Minibinder design against a translation elongation factor from Hexamita inflata

Target sequence, possibly one domain of the elongation factor: MSKLVLSQQWRLCYAGVPQSKDEEAEYRKCFKSIGDFTSVQDFTEKFQFVERPSALPQKTGYCLMKNTILPMYEDEAHDNNGASRVRLTTGSPDQNDILWEKLVVGVLTGLFSHPSFTGIETRKNDRGEFCAVWMIGKQQVQDEGMKMLKEFLGVPEGFALSIQRQK

Starting binder, 65 residues: SRVEKFVEMLPFLRKRIKTELRKKEYQELIEYALKTWSDSERKELFELAKEKGLYDDVEEVAKEL

Backbone model:
């Protein structure tokens, strides 16, 4: 069986509840690798056993990031690289599950690809759940990434999609 | 190719359709590919989908375009 090789390694992590929100080192410890993927087949074989985000405990989540990048401003890939986070919220846990899966498919297949993107995450908090896309680069490069993201996401009928860039 | 990667993920996505909303998102991904890919990529999409038993899924979306 031929492997469909990804353009770079991706890592899927479970994001647990941080033991301390005041320290970078403690926040880094909340990320537990589920696996590194170099092919689509490797990903689909493992991802079928991964629970949908809505089934996760409160304050937990997932991230799917290039190489070993973490969804933190302090990560070496993000630090001093103009990093920003595009927060995506929906109207329900079911809509968030679907959004997460759409983002995953997009980045792995290349339907959604841009040099500014370092990865995606989802997490539950007290006010609900969200997805996010992490970006780096100069403002113009990130604006191109944002345009591509909006075109890929579209405005799905029945979705209460909200998009907010955070820096 | 990106067509091969996308088609490889389609069966995984197909299995997860439990609601009308998920079905719509599945179809929208196919629609996005059909609208933004080249003629040769669209042809490859139909060919690979046929090999995977998914030709009807792609064709159903295409006929609405």
């Amino acid at each position: 069986m031929s492997k469909l090789v990804l353009s770079q390694q991706w890592r899927l992590c479970y994001a647990g509840v941080p033991q301390s929100k005041d320290e970078e080192a403690e926040y880094r410890k909340c990320f537990k690798s589920i696996g590194d993927f170099t092919s689509v087949q490797d990903f689909t074989e493992k991802f079928q056993f991964v629970e949908r985000p809505s089934a996760l405990p409160q304050k937990t989540g997932y991230c799917l990031m290039k190489n070993t990048i973490l969804p933190m401003y302090e990560d070496e890939a993000h630090d001093n690289n103009g990093a920003s986070r595009v927060r995506l919220t929906t109207g329900s846990p079911d809509q968030n599950d679907i959004l997460w899966e759409k983002l995953v498919v997009g980045v792995l297949t290349g339907l959604f690809s841009h040099p500014s993107f370092t990865g995606i995450e989802t997490r539950k908090n007290d006010r609900g759940e969200f997805c996010a896309v992490w970006m780096i680069g100069k403002q113009q490069v990130q604006d191109e990434g944002m345009k591509m993201l909006k075109e890929f996401l579209g405005v799905p009928e029945g979705f209460a999609l909200s998009i907010q860039r955070q820096k | 190719s990106r067509v091969e990667k996308f088609v490889e993920m389609l069966p995984f996505l197909r299995k997860r359709i439990k609601t009308e909303l998920r079905k719509k998102e599945y179809q929208e991904l196919i629609e996005y590919a059909l609208k933004t890919w080249s003629d040769s990529e669209r042809k490859e999409l139909f060919e690979l989908a046929k090999e995977k038993g998914l030709y009807d899924d792609v064709e159903e979306v295409a006929k609405e375009l």

The site is mostly helical. The binder's first helix lies over target Val40, Val105 and Thr109, and its second over target Ile98, Lys102 and Phe152. All structures and outcomes here are computed predictions, not measurements. Mutated residues are always the binder's, and the residues they touch are the target's. Each candidate is made from the current lead, initially the starting binder.

The first candidate has aspartate in place of Glu8, proline in place of Lys24 and leucine in place of Ala33. Glu8 touches Leu4, Val40 and Gln41, Lys24 pairs with Glu157, and Ala33 grazes Leu111. Due to these mutations, the predicted interaction is severely undermined. The binder cannot be reliably placed, perhaps because proline disrupts its second helix.

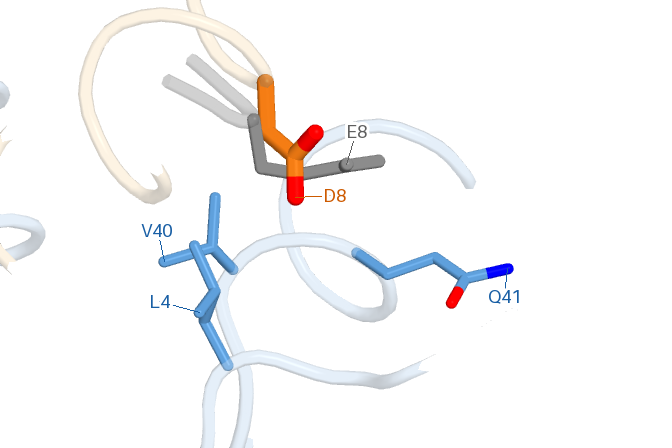
Aspartate (orange) in place of Glu8 (gray), with target Leu4, Val40 and Gln41 (blue). These views use one predicted model apiece and draw its polar contacts as dashes; some don't hold up in repeat predictions, and the text doesn't count them.

Next come glutamate in place of Lys5, tyrosine in place of Arg16 and phenylalanine in place of Leu21. Lys5 hydrogen-bonds to the Val5 backbone, Arg16 pairs with Glu101, and Leu21 touches Ile98 and Phe159. The substitutions sharply reduce predicted affinity. No dependable pose emerges, and losing the Glu101 pairing may contribute.

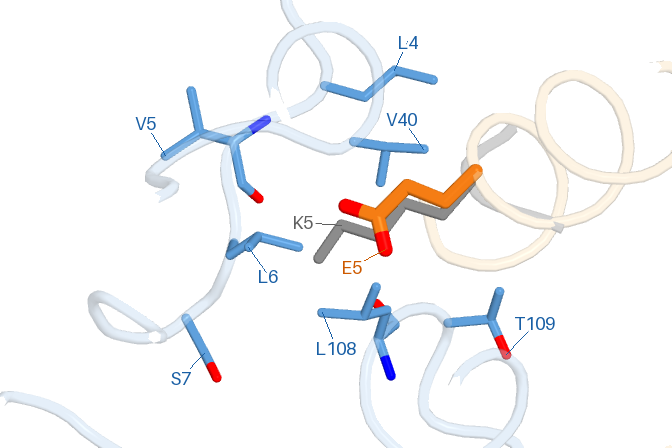
Glutamate at 5, overlaid on the earlier pose, near target Val5, Val40 and Thr109.

Another candidate has proline in place of Glu8, tryptophan in place of Lys24 and serine in place of Ala33, which face Val40, Glu157 and Leu111 respectively. Predicted affinity stands far below the current lead's. Placement is uncertain, plausibly because proline breaks the first helix's backbone hydrogen bonding.

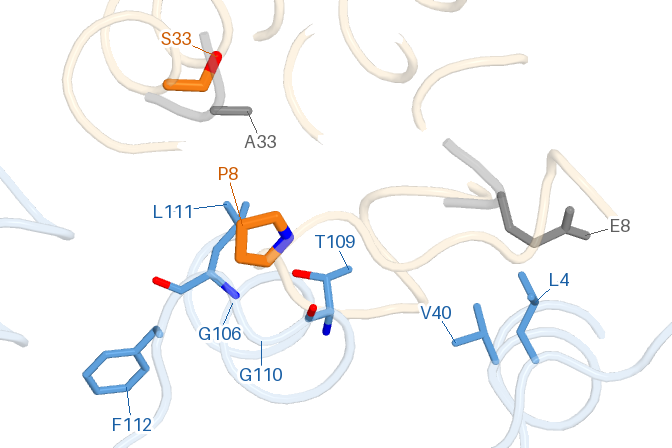
Proline at 8 and serine at 33, overlaid on the earlier pose, near target Val40 and Leu111.

Arginine goes in place of both Phe12, which rests on Phe47 and Gln48, and Lys24, the partner of Glu157. Due to this pair, the modelled interaction is badly undermined. There is no trustworthy pose to explain why.

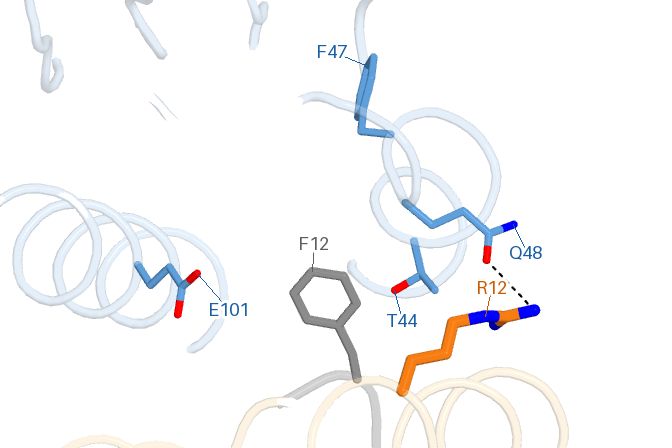
Arginine at 12, with target Thr44, Phe47 and Gln48.

The second helix takes methionine in place of Glu25, aspartate in place of Glu28 and arginine in place of Tyr32. Glu25 touches Ile98, Glu28 grazes Lys102, and Tyr32 lies against Leu111 and Phe152. The substitutions greatly enhance predicted affinity, and this becomes the current lead. Met25 covers Ile98 and Glu101, Asp28 forms a salt bridge with Lys102, and Arg32 adds a hydrogen bond to the Glu151 backbone, although binder Lys24 loses its salt bridge. Removing a negative charge beside target Glu101 may help, but no mutation can be credited alone.

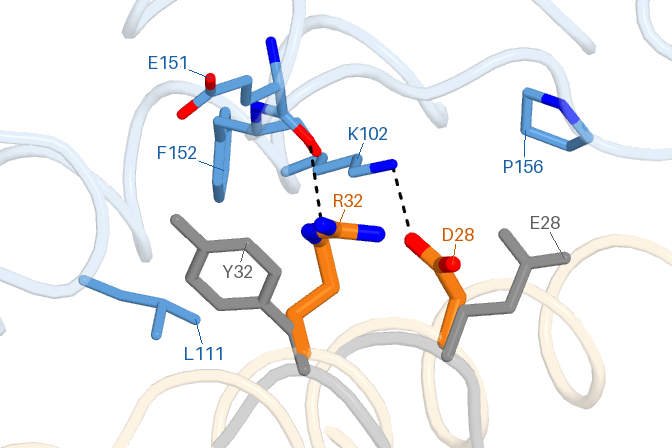
Arginine at 32 and aspartate at 28, with target Lys102, Glu151 and Phe152.

The first helix takes isoleucine in place of Lys5, which bonds to the Val5 backbone, and tyrosine in place of Glu8, which touches Leu4, Val40 and Gln41. Predicted affinity stands above the current lead's, and both mutations are carried forward. Ile5 gives up the hydrogen bond but reaches Leu6, while Tyr8 adds Thr44. Less polar side chains probably suit this largely nonpolar patch.

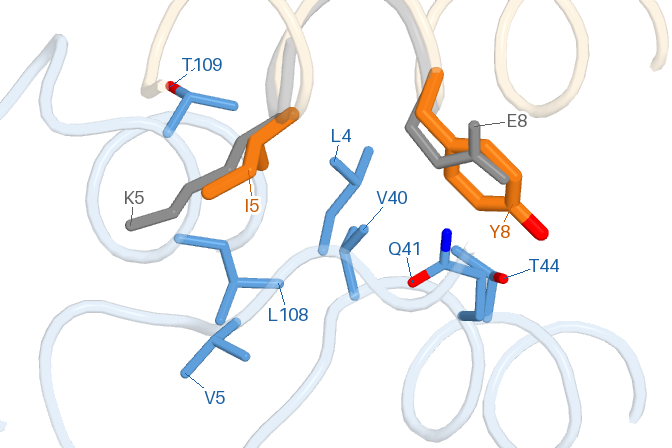
Isoleucine at 5 and tyrosine at 8, with target Leu4, Val40 and Thr44.

Tyrosine goes in place of both Ile5 and Phe12, with valine in place of Leu29. Ile5 touches Leu6 and Val40, Phe12 touches Thr44 and Phe47, and Leu29 spans Val105 and Phe152. Due to these mutations, the predicted interaction is undermined. Tyr5 bonds to the Val5 backbone, but Tyr12 loses Thr44 and Val29 meets only Lys102. The shorter valine may leave nonpolar surface uncovered.

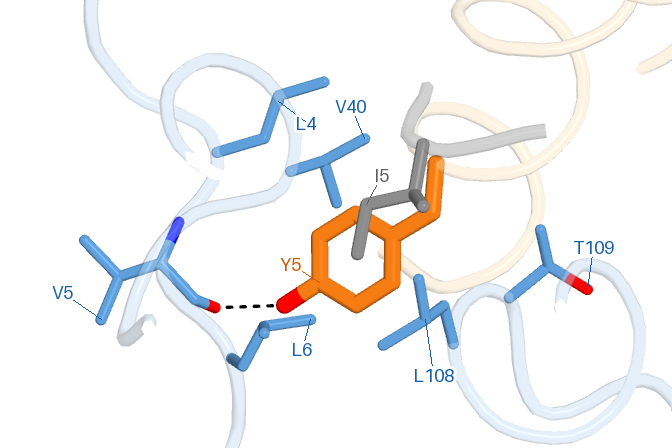
Tyrosine at 5, with target Leu4, Val5 and Leu6.

Next are alanine in place of Phe6, which touches Thr109 and Leu111, and glutamate in place of Leu21, which touches Gln95, Ile98 and Phe159. The substitutions are roughly neutral for predicted affinity and are not kept. Ala6 retains only Thr109, while Glu21 hydrogen-bonds to Gln95, possibly offsetting lost packing.

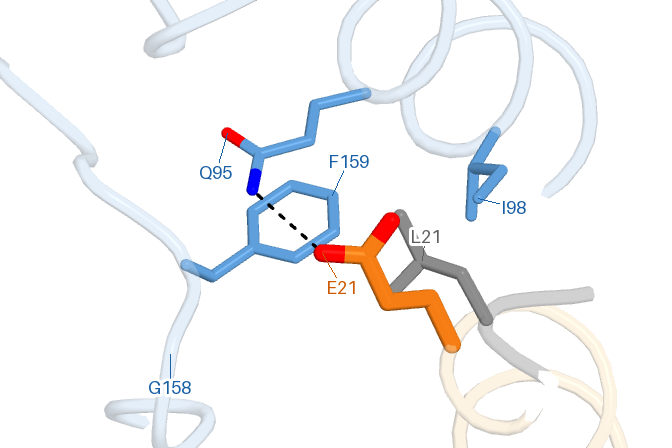
Glutamate at 21, with target Gln95, Ile98 and Phe159.

Glutamate in place of Leu21 returns, now with valine in place of Leu13, which touches Val105. Predicted affinity stands about level with that of the current lead, which stays. Glu21 again bonds to Gln95 and Val13 hardly reaches the target, suggesting that neither leucine is essential.

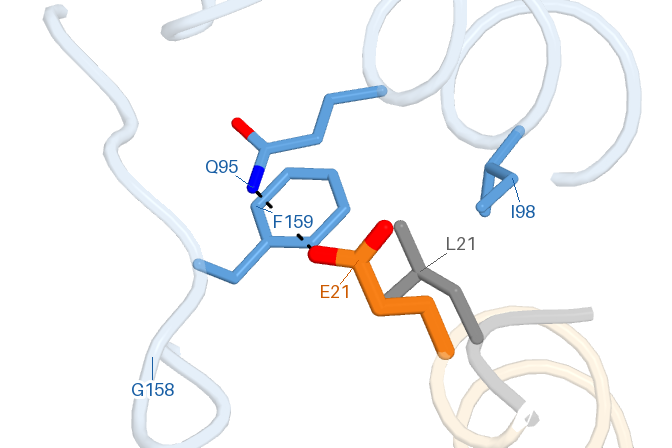
Glutamate at 21, beside target Gln95 and Ile98.

Another candidate has asparagine in place of Phe12, which covers Thr44, Phe47 and Gln48, and valine in place of Arg32, which bonds to the Glu151 backbone. The modelled interaction is essentially undisturbed, and the lead is unchanged. Asn12 only brushes Thr44, while Val32 settles against Leu111 and Phe152, which may compensate.

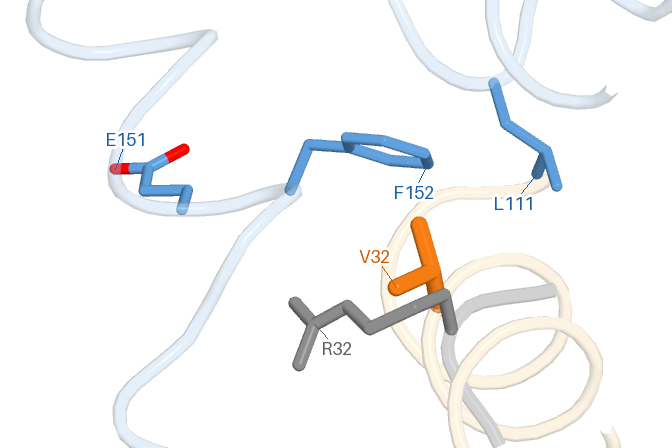
Valine at 32, with target Leu111, Glu151 and Phe152.

Leucine goes in place of Phe6, beside Thr109 and Leu111, and isoleucine in place of Met9, against Val40, Val105 and Leu108. The substitutions are about neutral for computed affinity and are not kept. Leu6 loses Leu111, but Ile9 keeps methionine's partners, so another nonpolar side chain apparently serves there.

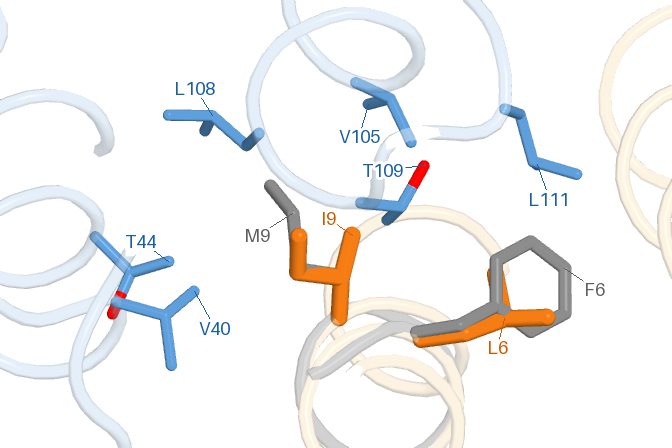
Isoleucine at 9 and leucine at 6, with target Val40, Val105 and Thr109.

Next come threonine in place of Arg2, methionine in place of Ile5 and proline in place of Tyr8. Arg2 grazes Thr109, and the other two share Val40. Predicted affinity stands far below the current lead's. No reliable pose results, as with the earlier proline at 8, again suggesting a disrupted helix.

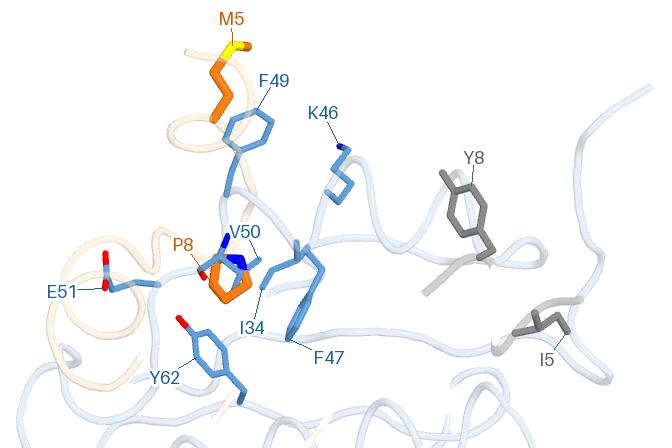
Methionine at 5 and proline at 8, overlaid on the earlier pose, with target Phe47, Phe49 and Val50.

Serine goes in place of Phe12, over Phe47, and isoleucine in place of Arg22, which touches Ile98 and pairs with Glu101. Due to these mutations, the predicted interaction is strongly undermined. Ser12 makes little contact, and Ile22 keeps Ile98 without the salt bridge. Since a small polar residue at 12 is tolerated in an earlier candidate, the lost bridge is the likelier cause.

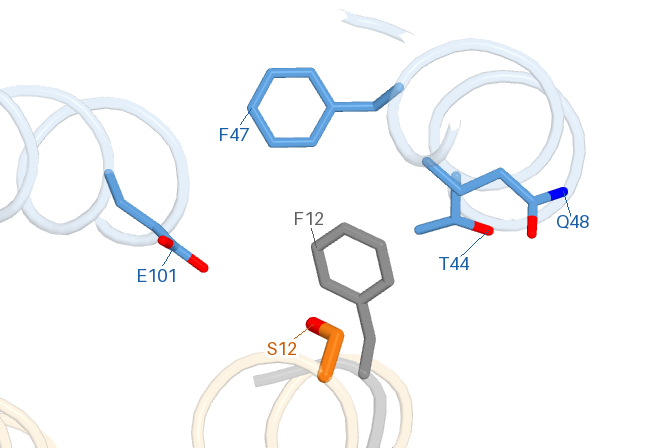
Serine at 12, with target Phe47, Gln48 and Glu101.

Another candidate has tyrosine in place of Phe6, beside Leu111, and aspartate in place of Met9, against Val40, Val105 and Leu108. The substitutions greatly reduce expected affinity. The pose is unresolved, but burying a charge among these nonpolar residues is probably costly.

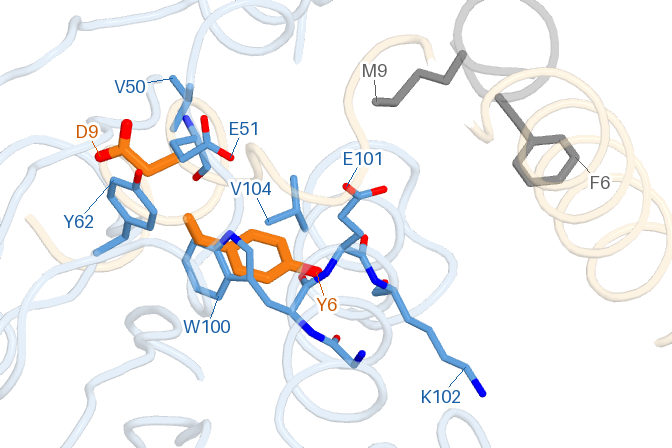
Tyrosine at 6 and aspartate at 9, overlaid on the earlier pose, with target Val50, Trp100 and Glu101.

Glutamate goes in place of both Arg2 and Arg32, with serine in place of Asp28. Arg2 grazes Thr109, Arg32 bonds to the Glu151 backbone, and Asp28 pairs with Lys102. Predicted affinity stands far below the current lead's. Glu2 touches Thr109, Glu32 lies on Leu111 and Phe152, and Ser28 holds Lys102 by a hydrogen bond. The lost charge pair and an acid near target Glu151 may both hurt.

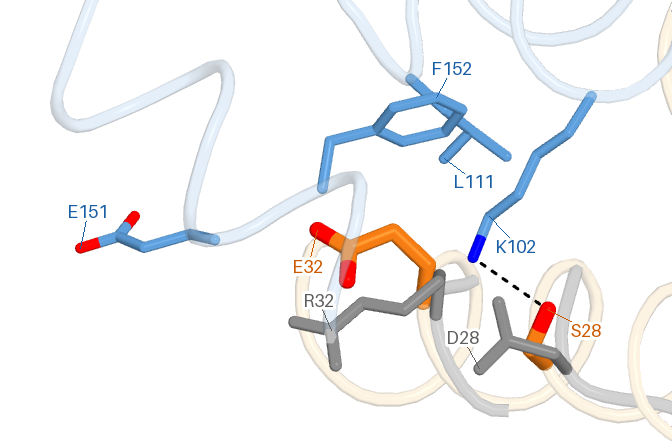
Glutamate at 32 and serine at 28, with target Lys102 and Glu151.

Next are serine in place of Arg2, which grazes Thr109 and Gly110, and leucine in place of Phe6, which touches Thr109 and Leu111. The modelled interaction is largely undisturbed, and the lead stays. Ser2 bonds to the Thr109 backbone and Leu6 keeps both partners, suggesting a tolerant edge of the site.

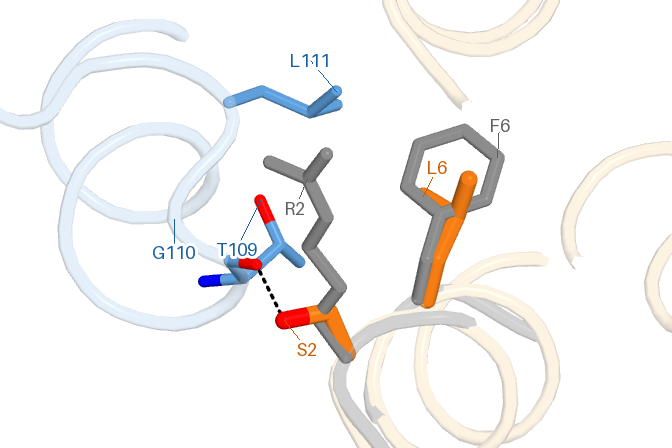
Leucine at 6 and serine at 2, with target Thr109, Gly110 and Leu111.

Arginine goes in place of Leu21, against Gln95, Ile98 and Phe159, and valine in place of Met25, against Ile98, Glu101 and Lys102. The substitutions sharply reduce predicted affinity. Arg21 gains a salt bridge with Asp94, but Val25 loses Glu101. Valine's short reach and poor fit to helices may outweigh the gain.

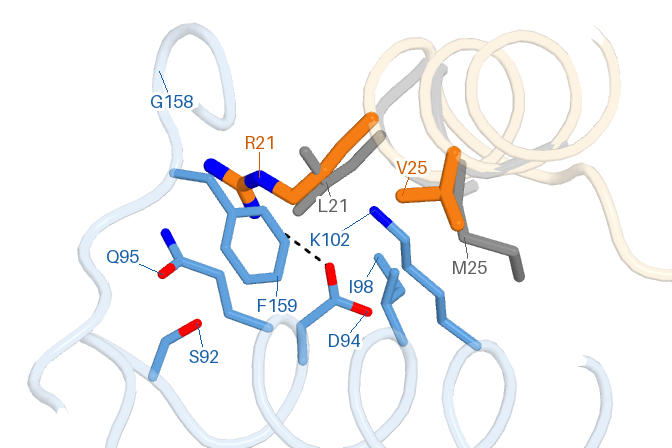
Arginine at 21 and valine at 25, with target Asp94, Ile98 and Lys102.

Leucine goes in place of both Ile5 and Phe12, which touch Val40 and Phe47 respectively, with arginine in place of Leu13, which touches Val105. Predicted affinity stands far below the current lead's. The binder finds no convincing placement, possibly because arginine brings bulk and charge against nonpolar Val105.

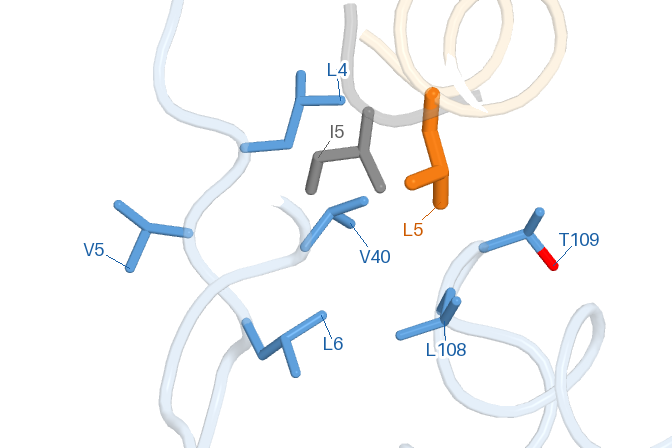
Leucine at 5, with target Leu6, Val40 and Thr109.

The best design carries Ile5, Tyr8, Met25, Asp28 and Arg32. It is predicted to bind far better than the start, with a confidently modelled interface.

Its sequence is: SRVEIFVYMLPFLRKRIKTELRKKMYQDLIERALKTWSDSERKELFELAKEKGLYDDVEEVAKEL

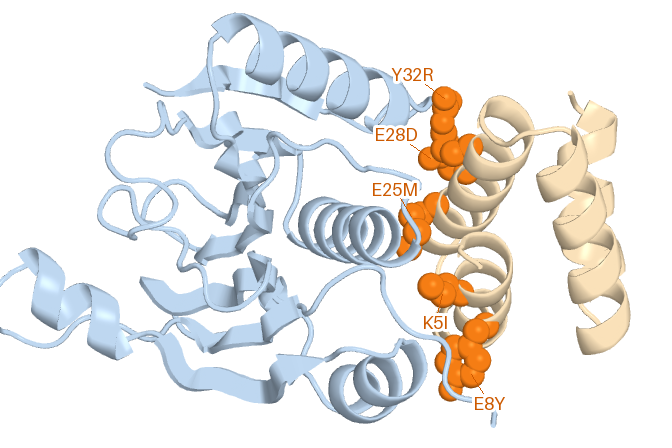
The final complex, with the target pale blue, the binder pale orange and mutated side chains as orange spheres.

The predictions favor nonpolar packing supported by salt bridges. On the binder's first helix, that means isoleucine at 5, tyrosine at 8 and methionine or isoleucine at 9 around target Val40, with leucine or valine at 13. On the second, it means methionine at 25 over target Ile98 and leucine at 29 over Val105 and Phe152. Binder Arg16 and Arg22 match target Glu101, and binder Asp28 matches target Lys102. Positions 2, 6, 12, 21 and 32 accept some replacements. The predictions disfavor helical prolines, charges at 9 or 13, valine at 25 or 29, loss of those salt bridges and an acid at 32, although each preference is inferred from mutations made in combination.